The target is a ubiquitin-like domain-containing protein from Chlorellaceae.

Target sequence: MYLRIKRKKMVVFLQVGPVDSVGNVKEALHEYIQEEAASQRLYWRDTLLQDEQRLSDLGIQDDDELGLALKTPTGEWETLEIARYDAPDGDAE

Starting minibinder: GEYSVDVSDENGPAFAITVNKKGNILAAFVDEDRNYSEKTLDEIEKGIEKFMDYVEKNYPKESRLRRNLLRYLRRVLRRLRRRKRRLKRRKKQQ

A model of the two together, with the target as the first chain:
Amino acid sequence: MYLRIKRKKMVVFLQVGPVDSVGNVKEALHEYIQEEAASQRLYWRDTLLQDEQRLSDLGIQDDDELGLALKTPTGEWETLEIARYDAPDGDAE
Amino acid sequence: GEYSVDVSDENGPAFAITVNKKGNILAAFVDEDRNYSEKTLDEIEKGIEKFMDYVEKNYPKESRLRRNLLRYLRRVLRRLRRRKRRLKRRKKQQ
């Protein structure tokens, strides 16, 4: 299945398995964005996900979107912006 | 077996596409928040073209996901080039 991992104007389109953990997804993202899993936070519908949770147990499905927030150089976490400021093209998705 | 096209510069990763042996996309990445040199933008464009040529040759069966992703990536590249032209006009303040 495929997820859209979005952060501001950055997008990662990532192939995942339903039994993958959130931690597995973060490790896969590390390869492409060069940010270690420990510096990543993933959100589903405004909920911060835990590394041990599995995508299938959360009800995450194909083509679903996750929000990504990164740890800043000062050690603080950036605010998740995508879900709060996206204007939908329509309500039929 | 995978095929990958990656573009980076001195400031880090800019663009990547990775496919498996069956031609399915494993990941695609683009960071539109960066301002790239003209050389890097040209490398990104060539990377998209190399990927298209590879998949057309090796996986002629069309994929809606690949087509939509490639269209999106080309749109991002156009926005990046447009932004760079605007910044050039304001270069007096560097």

Plausible as they may be, all structures and binding effects here are computed, not measured.

## Variant 1: V30I

Problem: Binder Val30, on strand 3, pairs backbone to backbone with target Val11. Is V30I worth synthesizing for tighter binding?

Solution: Probably not; predicted binding is about the same. Ile30 keeps the pairing, which likely cares little about an extra side-chain carbon.

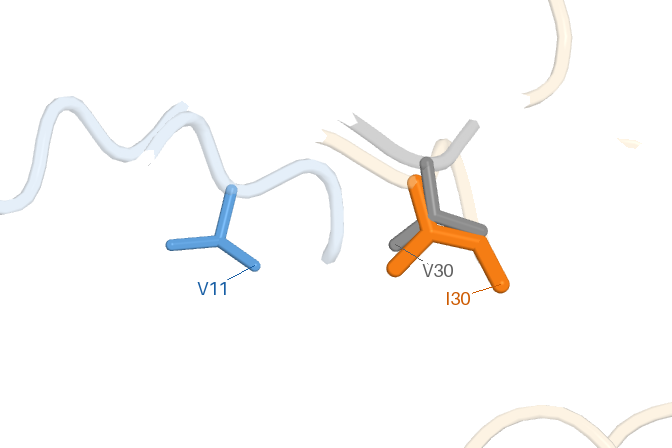
V30I beside target Val11, with the old side chain gray, the new one orange and target residues blue. The close-ups each come from a single predicted structure, whose polar contacts are dashed; the text counts only contacts that most of the models share.

## Variant 2: V30I and E32Q

Problem: Just beyond Val30, binder loop residue Glu32 rests against target Lys9. Is binding gained or reduced with V30I plus E32Q?

Solution: Reduced, by prediction, and the binder cannot be reliably placed. V30I alone is tolerated, so suspicion falls on E32Q or the combination.

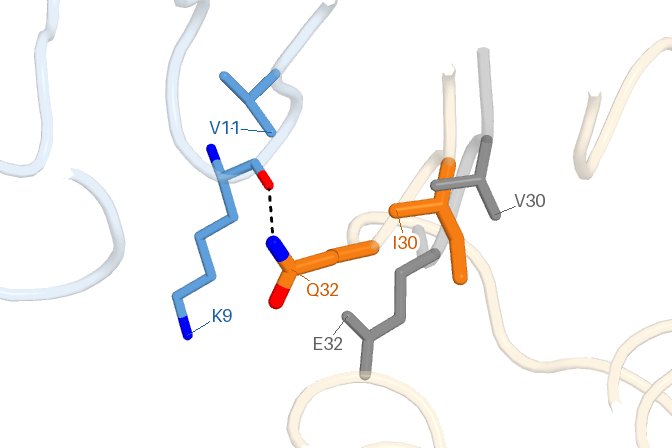
E32Q and V30I with target Lys9 and Val11.

## Variant 3: L26I and D33N

Problem: Binder Leu26, on strand 3, pairs with the backbone of target Gln15, and binder loop residue Asp33 touches target Lys8. What happens to affinity with L26I and D33N?

Solution: Predicted affinity rises sharply, and this becomes the parent sequence. Ile26 keeps the pairing, while Asn33 touches target Lys8 and Lys9 and hydrogen-bonds to the backbone of Arg7 and Lys9. An amide can donate hydrogen bonds where a carboxylate cannot, which may matter, though neither substitution is tested alone.

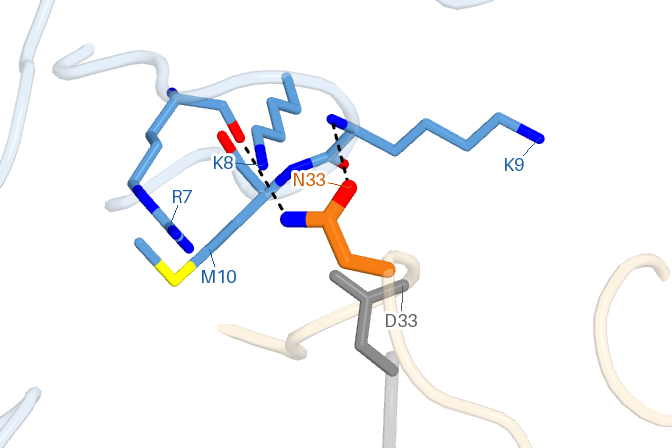
D33N with target Arg7, Lys8, Lys9 and Met10.

## Variant 4: E32L and N33Y

Problem: Binder Glu32 and Asn33 hold the target's loop around Lys9. Do E32L and N33Y help or hurt?

Solution: Neither, in the model, but the binder docks differently. Leu32 meets target Tyr85, and Tyr33 lies against target Lys9, Ala83 and Tyr85. These new contacts may offset the lost ones. The parent sequence stays.

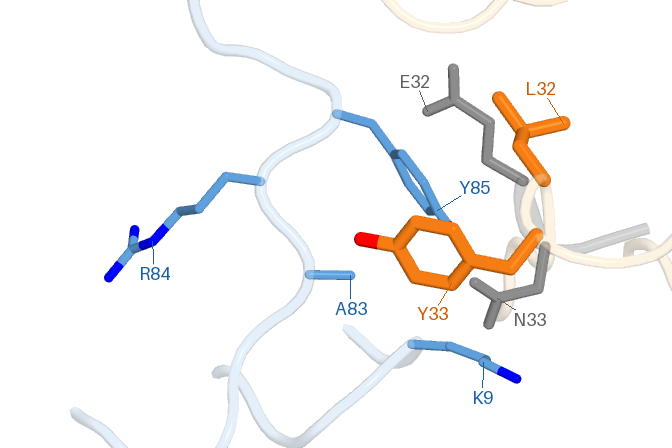
N33Y and E32L with target Lys9, Ala83, Arg84 and Tyr85, the old binder overlaid on the new pose.

## Variant 5: I26L and N68R

Problem: Binder Ile26 pairs with target Gln15, while Asn68, on binder helix 2, has no lasting partner. Do I26L and N68R improve recognition of the target?

Solution: Yes, predicted recognition improves, and both enter the parent sequence. The restored Leu26 keeps the pairing. Arg68 reaches target Phe13 and forms a salt bridge with Asp63, despite approaching the like-charged Arg4. Binder Arg64 also gains a bridge to target Asp62. Better contact along the helix may explain the gain.

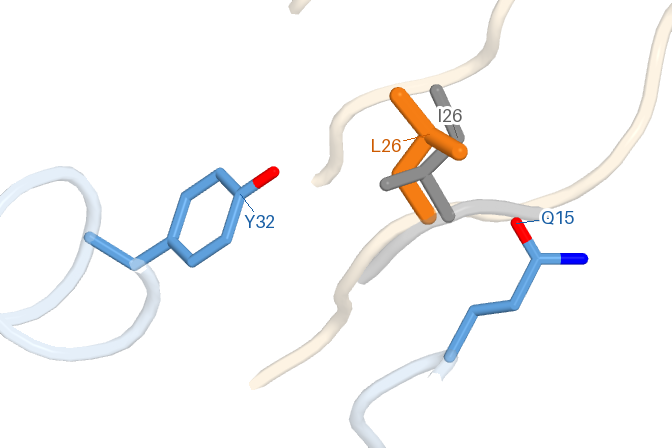
I26L with target Gln15 and Tyr32.

## Variant 6: L65K and R79N

Problem: On binder helix 2, Leu65 touches target Tyr2, and Arg79 engages target Tyr85 and forms a salt bridge with Asp86. Do L65K and R79N compromise binding?

Solution: Yes, modelled binding weakens. Lys65 still touches target Tyr2 and bridges to Asp62, but binder Arg64 loses its own bridge there. Asn79, short and neutral, has no lasting partner, a plausible cost.

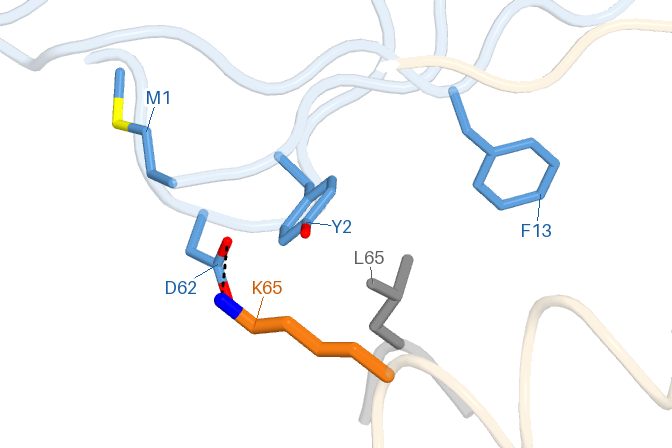
L65K with target Met1, Tyr2, Phe13 and Asp62.

## Variant 7: D31F and R68Q

Problem: Binder loop residue Asp31 touches target Met10, and binder Arg68 meets target Arg4, Phe13 and Asp63. Is the D31F, R68Q variant worth making?

Solution: No, it is predicted to bind far worse, with no dependable placement. A bulky ring may disturb the loop, and glutamine cannot form a salt bridge, but their effects cannot be separated.

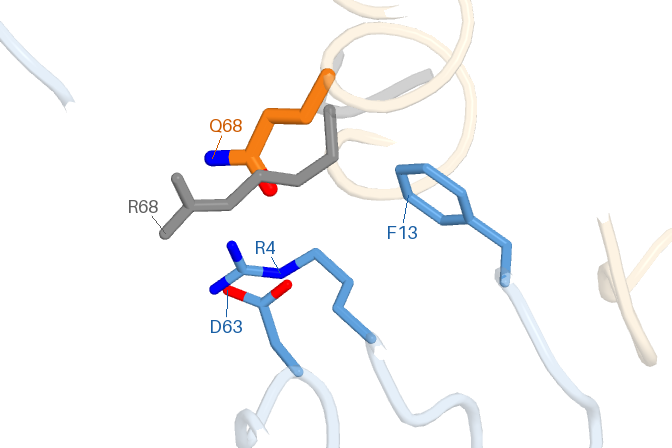
R68Q with target Arg4, Phe13 and Asp63, the variant overlaid on the earlier pose.

## Variant 8: I25V and N33D

Problem: Binder Ile25, just before strand 3, hydrogen-bonds through its backbone to target Tyr2. Binder Asn33 bonds to the backbone of target Lys9. Is binding gained or reduced with I25V and N33D?

Solution: Greatly reduced, by prediction. Val25 now touches target Tyr32, Asp33 has no lasting partner, and binder Glu32 loses its backbone pairing with target Lys9. Without the amide, the loop may be poorly anchored.

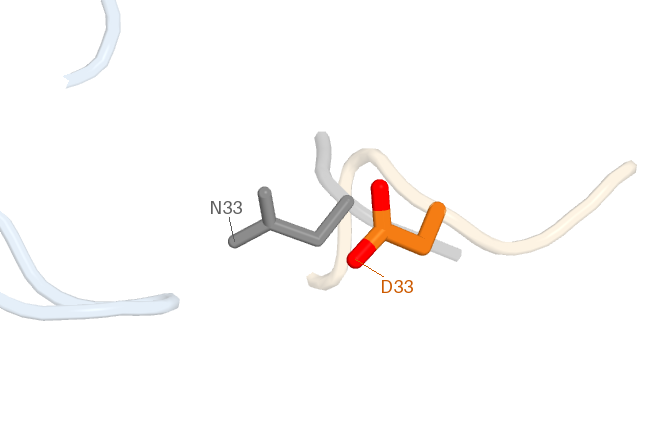
N33D, the old binder overlaid on the new pose, with no target residue close enough to draw.

## Variant 9: I25A and N33D

Problem: Starting again from those contacts with target Tyr2 and Lys9, what happens to affinity with I25A and N33D?

Solution: Predicted affinity falls steeply. Ala25 touches target Tyr32 and Asp33 forms a salt bridge with target Lys9, but the strand slips: binder Leu26 pairs with target Phe13 instead of Gln15. Charge attraction apparently cannot make up for the lost alignment.

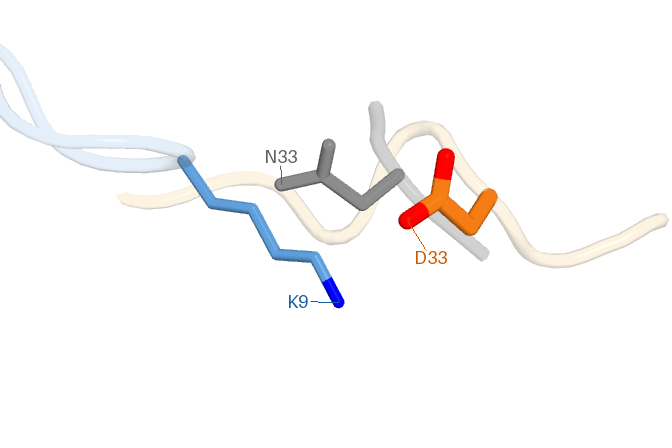
N33D with target Lys9, the old binder overlaid on the new pose.

## Variant 10: D31T and L65H

Problem: Binder Asp31 touches target Met10, and binder Leu65 touches target Tyr2. Do D31T and L65H help or hurt?

Solution: They hurt predicted binding badly. Thr31 only grazes target Lys9. His65 meets target Tyr2 and Phe13, but the binder shifts and its Leu26 unpairs from target Gln15. Either substitution could be responsible.

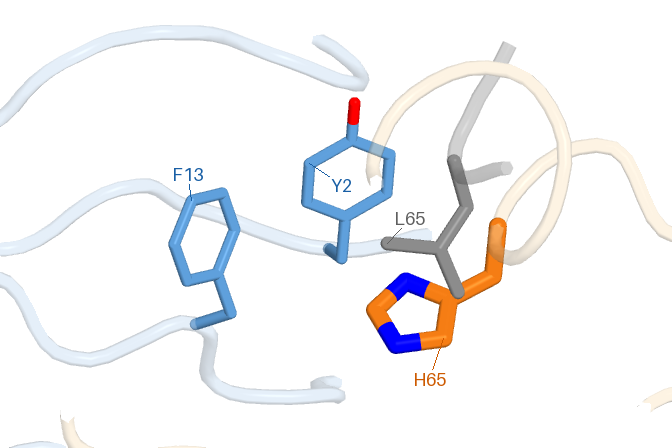
L65H with target Tyr2 and Phe13.

## Variant 11: R79L

Problem: Binder Arg79 hydrogen-bonds to the backbone of target Tyr85 and bridges to Asp86. Does R79L improve recognition?

Solution: No, predicted recognition is far worse. Leu79 still touches target Tyr85 but makes neither polar interaction, and the binder shifts, losing its bonds to target Tyr2 and Gln15. This lone substitution suggests that the arginine helps hold the whole binder in position.

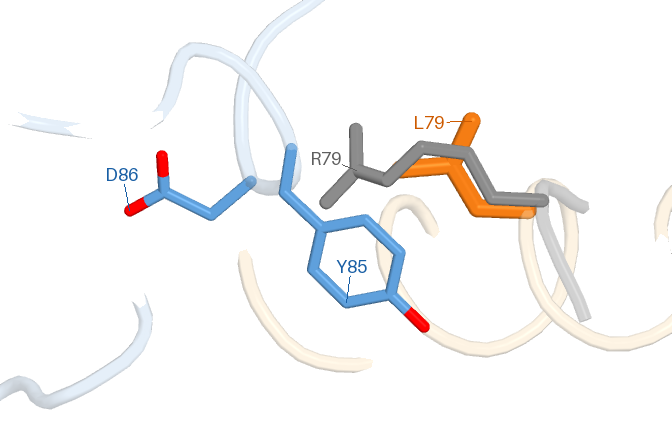
R79L with target Tyr85 and Asp86, the old binder overlaid on the new pose.

## Variant 12: I25V and Y72F

Problem: Binder Ile25 bonds to target Tyr2, and Tyr72, on binder helix 2, lies against target Val11 and Phe13. Do I25V and Y72F compromise binding?

Solution: No, the prediction roughly matches the parent sequence, which stays. Val25 keeps the backbone bond, and Phe72 keeps its neighbors while adding target Tyr85. The hydroxyl seems dispensable, and N33D now looks the likelier culprit in variant 8.

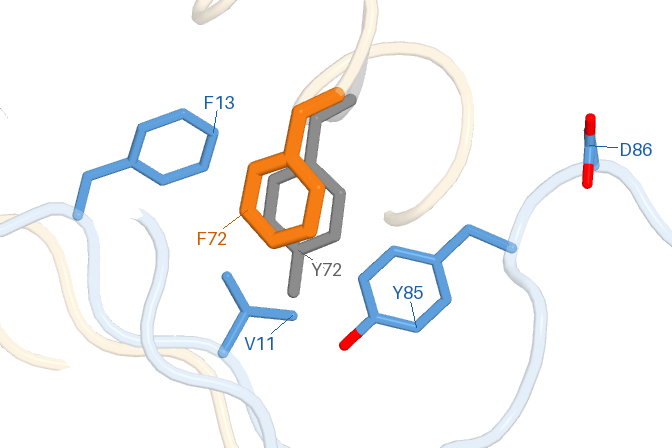
Y72F with target Val11, Phe13, Tyr85 and Asp86.

## Variant 13: V30M and E32S

Problem: Binder Val30 only brushes target Lys9, Met10 and Val11. Binder Glu32 pairs with the backbone of target Lys9 and hydrogen-bonds to Tyr85. Is the V30M, E32S variant worth synthesizing?

Solution: No, it is expected to bind far worse. Met30 pairs with target Val11, but Ser32 merely touches target Lys9, and binder Arg64 loses its bridge to target Asp62. These lost polar contacts may outweigh the new pairing.

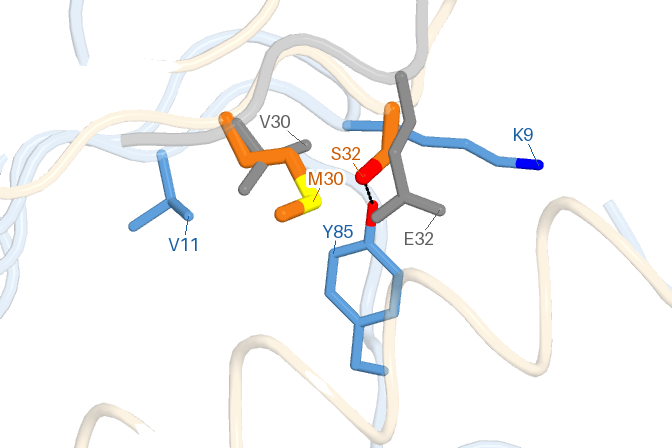
E32S and V30M with target Lys9, Val11 and Tyr85.

## Variant 14: A28S and R64H

Problem: Binder Ala28, on strand 3, pairs with target Phe13, and Arg64, on the binder's helix 2, bridges to target Asp62. Is binding gained or reduced with A28S and R64H?

Solution: Neither; it is about unchanged in the model, and the parent sequence stays. Little Ser28 preserves the pairing, while His64 has no lasting partner. The bridge may be expendable, or offset by new contacts with target Tyr32 and Val11.

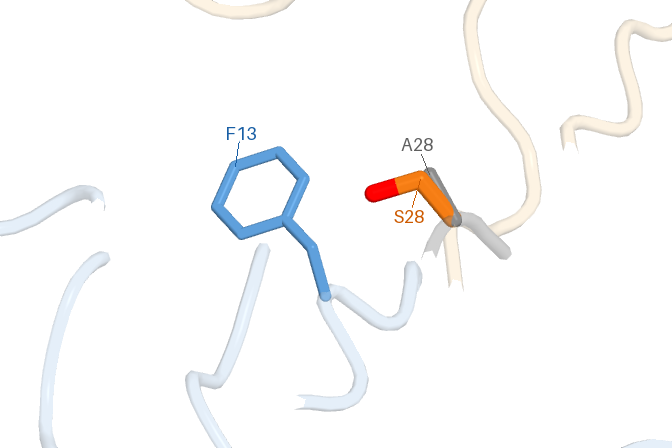
A28S with target Phe13.

## Variant 15: A27I and R75F

Problem: Binder Ala27, on strand 3, sits against target Tyr32, and Arg75, on binder helix 2, bridges to target Asp86. What happens to affinity with A27I and R75F?

Solution: Predicted affinity drops sharply. The strand slides, so Ile27 pairs with target Val11 and touches Phe13, while Phe75 meets target Tyr85. Crowding at position 27, the lost salt bridge or both could be the cause.

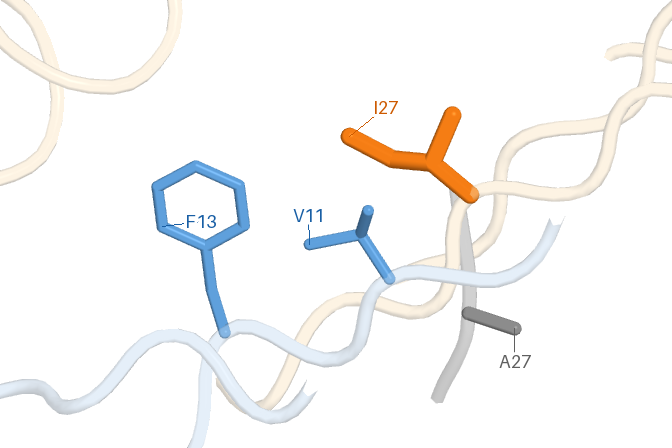
A27I with target Val11 and Phe13, the old binder overlaid on the new pose.

## Variant 16: T18S

Problem: Binder Thr18, on strand 2, rests against target Tyr32. Does T18S help or hurt?

Solution: It helps predicted binding and joins the parent sequence. Ser18 still touches target Tyr32. Binder Pro13 regains target Ile33 and binder Asn33 regains target Arg7, though binder Glu32 loses its Lys9 pairing. Dropping a methyl may let the sheet settle, but the contacts offer no clear explanation.

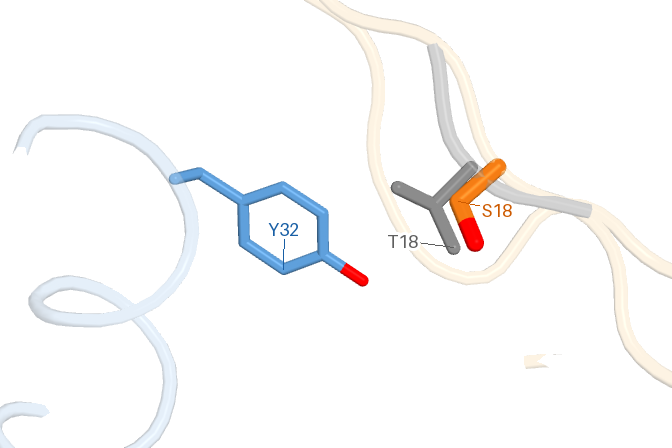
T18S with target Tyr32.

## Variant 17: R68E and Y72F

Problem: Binder Arg68 now has no lasting partner, and binder Tyr72 only grazes target Val11. Do R68E and Y72F improve recognition?

Solution: No; predicted recognition is essentially unaffected, and the parent sequence stays. Phe72 lies against target Val11 and Phe13. Glu68 bridges to target Arg4 but approaches Asp63, so either charge here probably meets both attraction and repulsion.

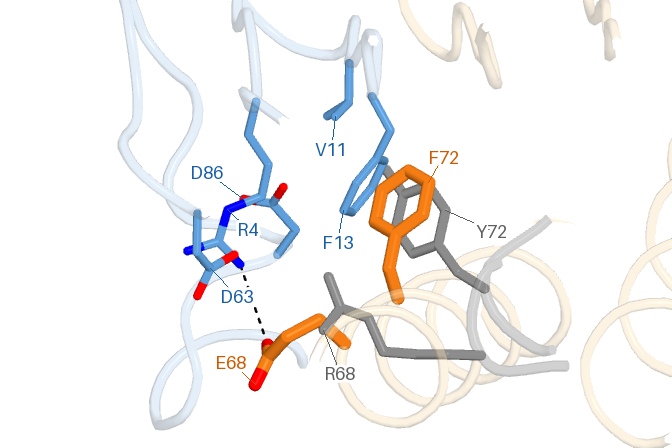
Y72F and R68E with target Arg4, Val11, Phe13, Asp63 and Asp86.

## Variant 18: V19T

Problem: Binder Val19, on strand 2, makes no lasting target contact. Does V19T compromise binding?

Solution: No, it about matches the parent sequence in the model and is not adopted. Binder Ser18 gains a hydrogen bond to target Tyr32, but Thr19 stays clear of the target, likely why little changes.

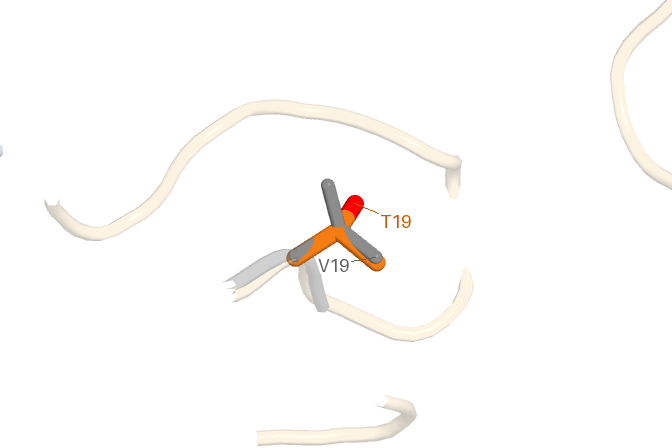
V19T, with no target residue close enough to draw.

## Variant 19: P13W and A28W

Problem: Binder Pro13, on strand 2, touches target Ile33 and Gln34, and binder Ala28 pairs with target Phe13. Is the P13W, A28W variant worth making?

Solution: No, predicted binding is far worse, and no reliable docking emerges. Tryptophan may simply be too large for one or both sites.

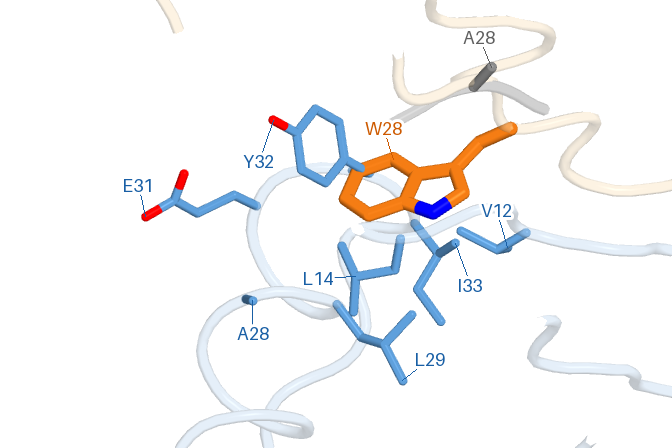
A28W with target Val12, Leu14, Ala28, Leu29, Glu31, Tyr32 and Ile33, the variant overlaid on the earlier pose.

## What the target wants

The best design is variant 16, carrying T18S, D33N and N68R. It has a confidently modelled interface and is predicted to bind far better than the start.

Final sequence: GEYSVDVSDENGPAFAISVNKKGNILAAFVDENRNYSEKTLDEIEKGIEKFMDYVEKNYPKESRLRRRLLRYLRRVLRRLRRRKRRLKRRKKQQ

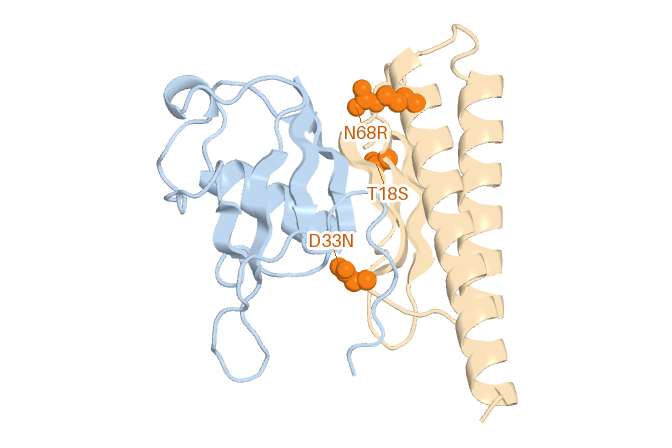
The final complex, target pale blue and binder pale orange, with side chains that differ from the start as orange spheres.

The predictions favor a strand held in register, with binder Leu26 and Ala28 paired to target Gln15 and Phe13, and binder Ile25 bonded to target Tyr2. Compact binder residues, Pro13, Ser18 and Ala27, suit the target helix around Tyr32 and Ile33. Larger hydrophobic ones cover the target's sheet: binder Phe29 on Met10 and Val12, and binder Leu65 and Leu69 around Phe13.

At the target's Arg7 to Met10 stretch, the models favor a hydrogen-bonding amide at binder position 33, with Asp31 and Glu32 beside it. Binder Arg79 is worth keeping despite having no lasting contact in the final model, whereas position 68 appears to accept either charge.

Avoid aspartate at binder position 33 and leucine at 79, and be wary of bulk at 13, 27, 28 and 31, though those were only changed in pairs. New contacts bring no predicted benefit when the strand slips out of register.